Interviewer: How does an antibody grip a site made mostly of loops, where aromatic rings lie among charged side chains and exposed backbone?

Designer: That is the problem this bacterial Cupin 2 protein poses. Every structure and outcome here comes from computational prediction, with no measurement of binding.

Interviewer: The target sequence is: MSAINLAQKLAQFSDHWSPKVVGGFNGHDLMVVKVEGEFVWHSHPNTDDFFMVLKGEIDIEMRDRTVTLREGEVFVVPAGVEHRPVARAEAHMLLIEPAGTPNTGDPATAAAKVAL

The starting antibody Fv, numbered sequentially along each chain, is: VH: EVQLVESGGGLVQPGGSLRLSCAASGFTFSDYYMNWVRQAPGKGLEWVGEILSKASGSTTHYAESVKGRFTISRDDSKNSLYLQMNSLKTEDTAVYYCARMVILRPGGKHVVPVFDPWGQGTTVTVSS VL: DIVMTQTPLSLSVTPGQPASISCKSSQSFTRGRSLGYLNWVLQKPGQSPQRLIYEASRRASGVPDRFSGSGSGTDFTLKISRVEAEDVGVYYCMQMRDFTTFGQGTKLEIK

Folding the sequences together gives this model.
């Protein structure tokens, strides 16, 4: 087994809002994603939503507050809380979620998760 | 073919109740956010509310004009969207459309919500 | 609430002449480079609304290239380079950033 370099994995793609699986941990997917602009409002009724910023800055908008994450910062949106990620310029994130979770919050438009 | 067909419209007195249905076919209904939009006679389009997908907990949101009086629900086993309208007022007279929200991803860089398709509409008349 | 304001509210156009419809939002709803929340729909007489333009400038499938959309920030425009009889109807701009709101509509007639 060798270490996973997240920056090297991120260099392999340029599409946005399409998380790429880079590893697994206790039935969870470890994923990297590039984002810019605004996503749609969504929630996860039974699971928390983990965000860590690797490069740039992201706002996690919730209906009643906004949390801004910068490089090296993490935030967990609790289960059932509606949120929308927003990036004013391209940002890179690490996501962790149970395997089989839709990668966008709208499974009909979710890109298939690509393993890197 | 993707289709949405509304039903349940009719004549009702002020203060009355009515339940609209929207039958969906040709797609996996539980995966999509759904919306109600209405149009009063001779007027423009007005958003009524939304219900999110099953994966998003089927959370609902409403326009202020109907909040507390209207309830949106879905039955994913029947591919059906509902609008329960209570305490109806004459200003609720309209054609009611259901619409599916689809997220497009042009060029792999953008997230673009659209309504696709719209149903044909069902008419609600609230008058004494 | 984001308010969408259309001008003009009605147009009478001789066939073959251009038409232009303005839509202004009360707030800028684009951040970064995305215009994804601005749509135009057309409601032809006696019909339900149908998609026309998405992402401010992209034509929906089957929409003729005489239709074009442009704009950013708070100011958006729909243009028809040469109006045809089949273009009659009411044009709505709409935003889907914070819930959904529609402009008042612009009625296009042939004269």

What does light-chain Y37->F do in CDR-L1?

Designer: It is predicted to boost binding. The tyrosine hydrogen-bonds to the backbone of target E38 and F39, whereas phenylalanine keeps only the packing against E38. Light-chain R97 and D98 gain hydrogen bonds to target W41, although heavy-chain Y32 leaves target A108. Removing the hydroxyl may let the light chain settle better. This becomes the parent sequence, on which further mutations are made.

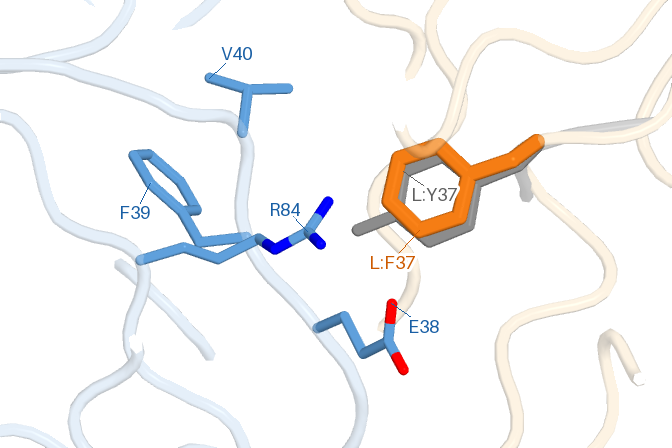
Light-chain Y37->F is shown with the old side chain gray, the new one orange, and target E38, F39, V40 and R84 blue. Throughout, dashed lines are the polar contacts of just the one model drawn; a bond that most other predictions lack is treated as absent in the text.

Interviewer: And heavy-chain G57->R, in CDR-H2?

Designer: It is expected to reduce affinity sharply, so the parent sequence stands. Glycine grazes target P45, while the arginine design cannot be placed reliably, leaving no contacts to explain the loss.

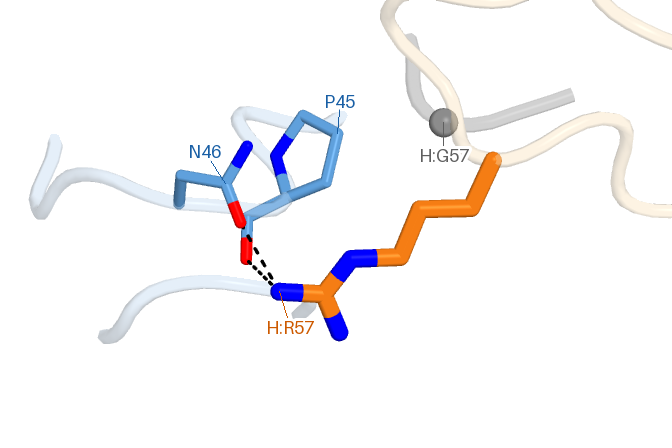
Heavy-chain G57->R is shown with target P45 and N46.

Interviewer: What about heavy-chain L52->F, in the same loop?

Designer: The modelled interface improves. Leucine only brushes target W41, H42 and E82, but phenylalanine rests against W41 and E82. The broad ring probably fills space that leucine leaves open. F52 joins the parent sequence.

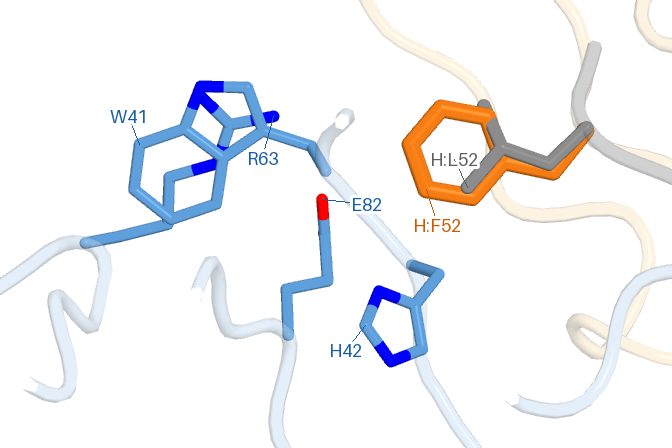
Heavy-chain L52->F appears beside target W41, H42, R63 and E82.

Interviewer: How does heavy-chain I103->N fare in CDR-H3?

Designer: It is predicted to impair binding and is dropped. Asparagine keeps isoleucine's contact with target T109 and adds packing and hydrogen bonds to D106. Those bonds may not repay the cost of taking an amide out of water.

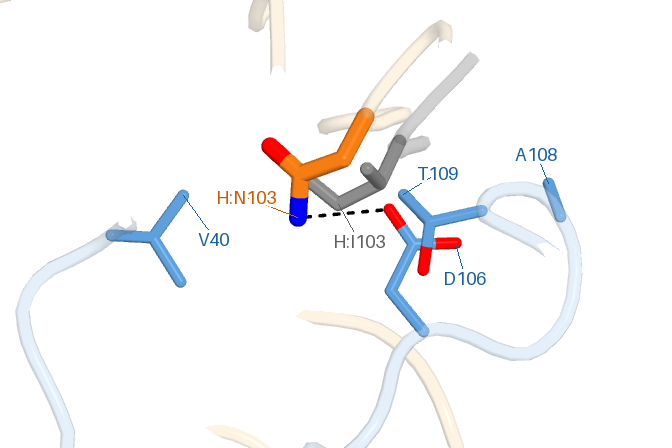
Heavy-chain I103->N is drawn with target V40, D106, A108 and T109.

Interviewer: And heavy-chain V111->N, further along that loop?

Designer: It is predicted to be harmless, without benefit, so valine stays. Both residues lie against target W17 and F39. Asparagine adds a hydrogen bond to the target's E38 backbone, perhaps offset by heavy-chain R105 losing its bonds to the backbone of target H16 and W17.

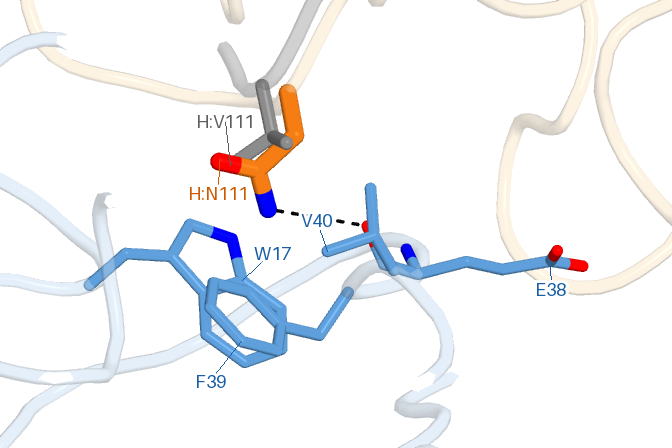
Heavy-chain V111->N is shown with target W17, E38, F39 and V40.

Interviewer: What follows from heavy-chain Y33->W, in CDR-H1?

Designer: The modelled interface deteriorates, and tyrosine stays. Tyrosine hydrogen-bonds to the backbone of target W41 and leans on D106, whereas tryptophan bonds to D106 instead. Heavy-chain F52 also loses its packing against target W41, suggesting that the bulkier ring disturbs its neighbours.

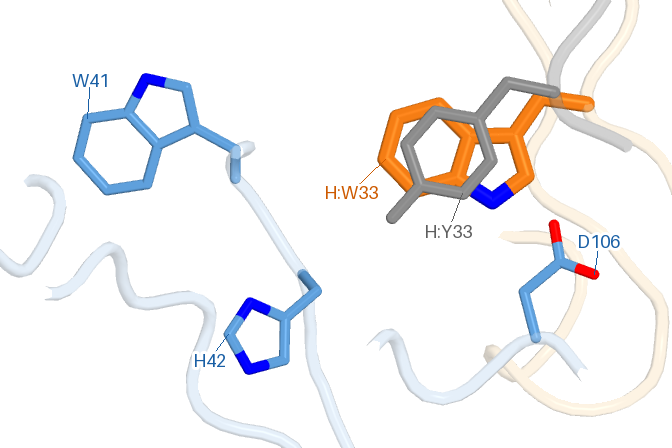
Heavy-chain Y33->W appears with target W41, H42 and D106.

Interviewer: And light-chain R31->P, in CDR-L1?

Designer: Predicted binding is about the same, and the mutation is not kept. Arginine sits near the like charge of target R88, while proline makes no lasting contact. Light-chain R33 now approaches R88, so any repulsion may simply change hands.

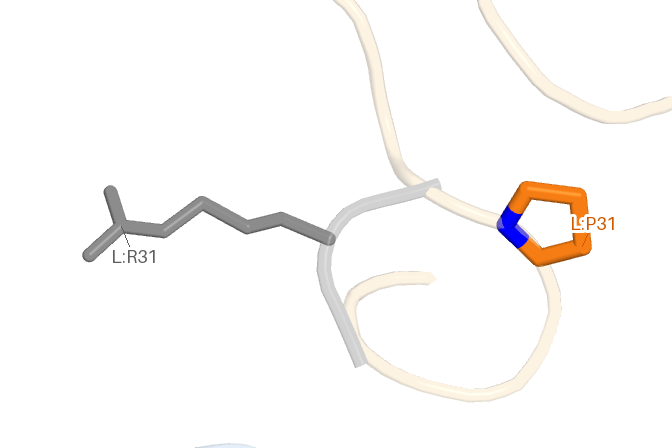
Light-chain R31->P is shown with the old binder overlaid on the new pose and no target residue near enough to draw.

Interviewer: What does heavy-chain A55->F do in CDR-H2?

Designer: It is expected to leave affinity essentially unchanged, so alanine remains. Alanine skims target S43 to P45 and G105 to P107, while phenylalanine settles against H44 and T101. The contacts don't explain why that extra packing brings no gain.

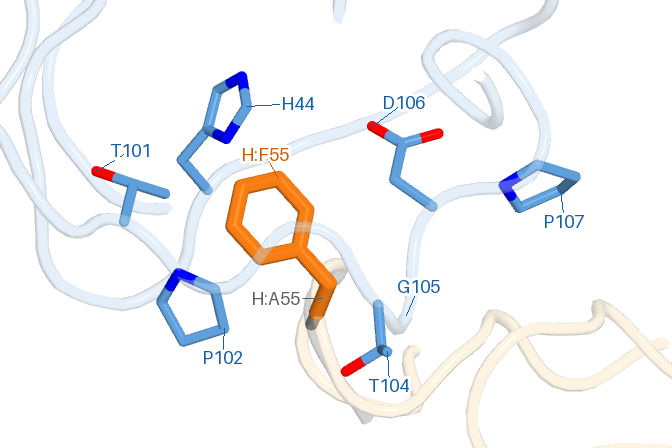
Heavy-chain A55->F is drawn among target H44, T101, P102 and T104 to P107.

Interviewer: How about heavy-chain Y33->M?

Designer: This mutation is predicted to be harmful and is set aside. Methionine holds neither tyrosine's bond to target W41 nor its contact with D106, and heavy-chain F52 comes away from target E82. Together with the tryptophan design, this suggests a need for tyrosine's particular shape and hydroxyl.

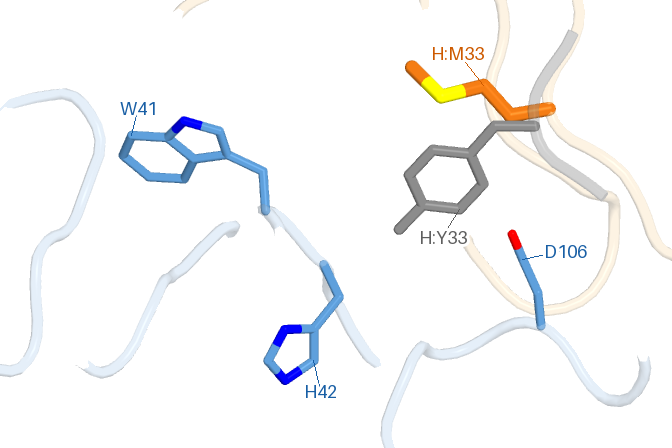
Heavy-chain Y33->M is shown with target W41, H42 and D106.

Interviewer: What happens with heavy-chain Y32->V and I103->Y together with light-chain R97->H?

Designer: The combination is predicted to diminish binding, and none of it is kept. Heavy-chain V32 loses tyrosine's contact with target A108, while Y103 touches target V40 as well as T109. In CDR-L3, histidine hydrogen-bonds to target E38 but lacks arginine's salt bridges to E38 and E61, and light-chain D98 switches its salt bridge from target R84 to R63. Lost charge pairing is a plausible cause, but no single mutation can be blamed.

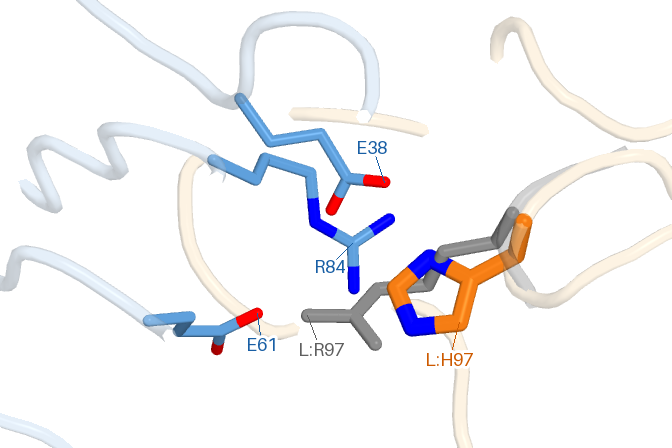
Light-chain R97->H appears beside target E38, E61 and R84.

Interviewer: And heavy-chain G57->E?

Designer: It is predicted to impair binding severely, so glycine stays. Glutamate presses against target P45, which glycine hardly reaches. Since both charges fare badly here, the position probably needs glycine's small size or backbone freedom.

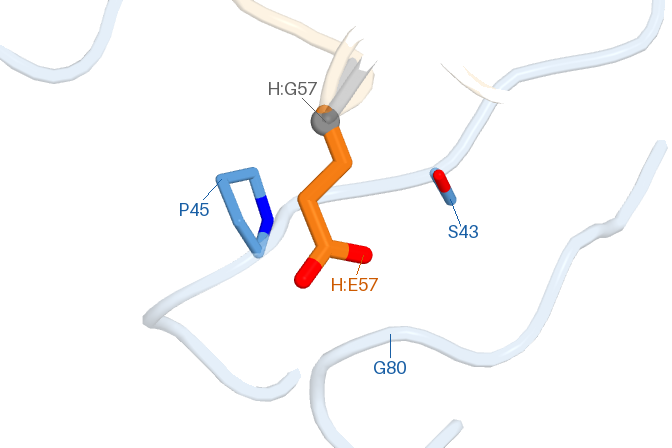
Heavy-chain G57->E is drawn with target S43, P45 and G80.

Interviewer: What about heavy-chain Y32->F, in CDR-H1?

Designer: The modelled interface holds level, and the parent sequence is unchanged. Phenylalanine keeps the contact with target A108 and adds T109, so the hydroxyl seems dispensable.

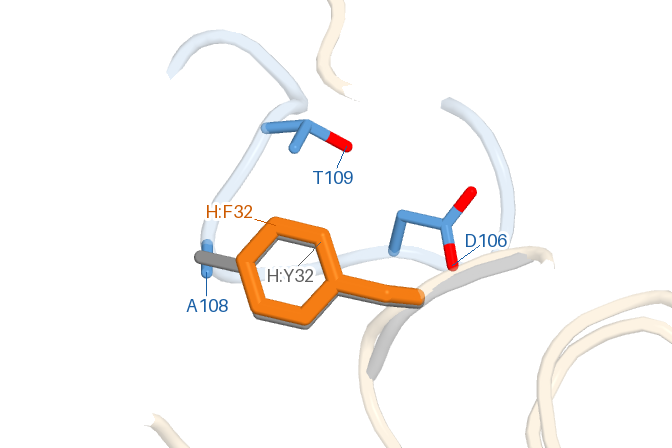
Heavy-chain Y32->F is shown with target D106, A108 and T109.

Interviewer: How does heavy-chain V111->Y fare?

Designer: It is expected to reduce affinity greatly and is discarded. Tyrosine meets target W17 and F39, as valine does, and also reaches T104, so contacts alone don't explain the loss. Because asparagine is tolerated, bulk is a likelier problem than polarity.

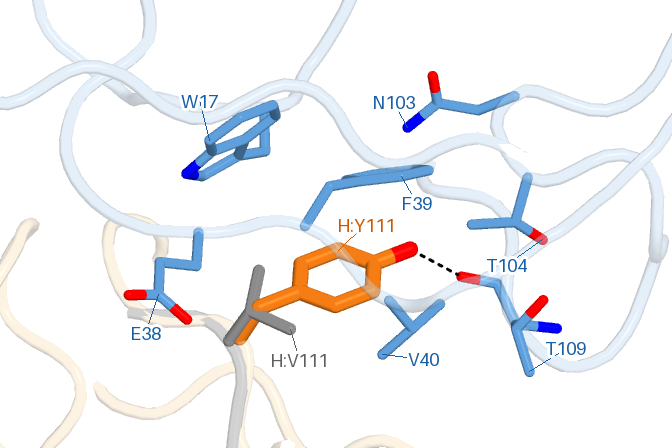
Heavy-chain V111->Y appears among target W17, E38, F39, V40, N103, T104 and T109.

Interviewer: And heavy-chain S53->N, R105->I and P113->A together?

Designer: This design is expected to enhance affinity and becomes the parent sequence. In CDR-H2, N53 brushes target G105 and D106, much as serine brushes D106. In CDR-H3, I105 gives up arginine's hydrogen bonds to the backbone of target H16 and W17 and its packing against W17, while A113 loses proline's contact with target V40. Meanwhile, heavy-chain I103 gains packing against target D106, and light-chain F37 against target V40. The loops may be reseating, but the credit belongs to the mutations as a group.

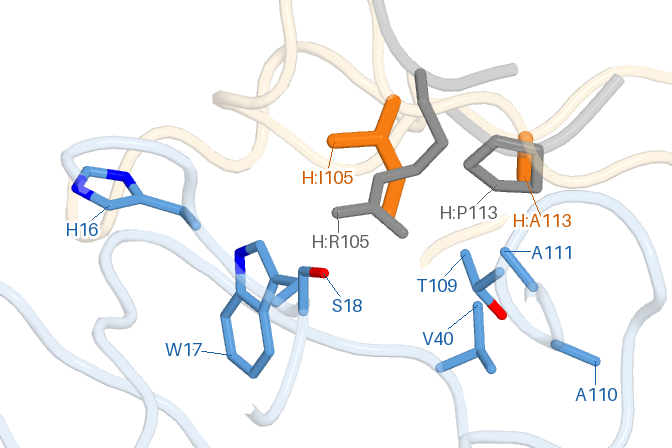
Heavy-chain R105->I and P113->A are shown with target H16, W17, S18, V40, T109, A110 and A111.

Interviewer: Which design is best overall?

Designer: That one, which is predicted to bind far better than the start, with a confidently modelled interface. It carries light-chain Y37->F and heavy-chain L52->F, S53->N, R105->I and P113->A.

Its sequence is: VH: EVQLVESGGGLVQPGGSLRLSCAASGFTFSDYYMNWVRQAPGKGLEWVGEIFNKASGSTTHYAESVKGRFTISRDDSKNSLYLQMNSLKTEDTAVYYCARMVILIPGGKHVVAVFDPWGQGTTVTVSS VL: DIVMTQTPLSLSVTPGQPASISCKSSQSFTRGRSLGFLNWVLQKPGQSPQRLIYEASRRASGVPDRFSGSGSGTDFTLKISRVEAEDVGVYYCMQMRDFTTFGQGTKLEIK

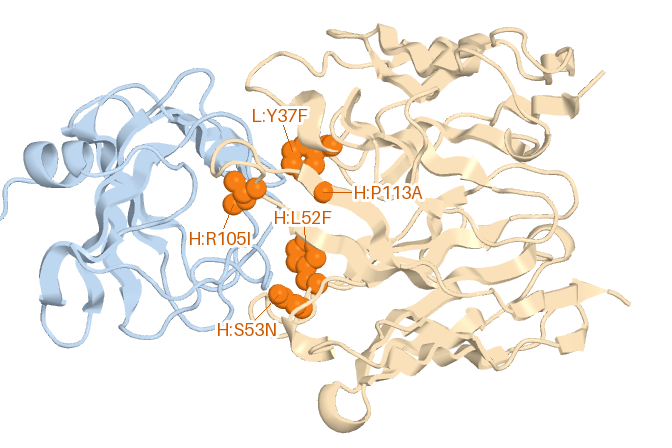
The final complex shows the target in pale blue, the binder in pale orange, and side chains differing from the start as orange spheres.

Interviewer: So what does this target want from a binder?

Designer: The predictions favor well-fitted aromatics: light-chain F37 against target E38 and V40, heavy-chain F52 against target W41 and E82, and heavy-chain Y33 bonding to W41's backbone. They favor hydrophobic isoleucine over asparagine at heavy-chain 103, and a compact residue at heavy-chain 111 against target W17 and F39. The best model also pairs light-chain R97 with target E38 and E61, and light-chain D98 with target R84, though no design isolates those charges. The predictions argue against replacing heavy-chain G57 or Y33, putting a large ring at heavy-chain 111, or assuming that extra contacts mean tighter binding.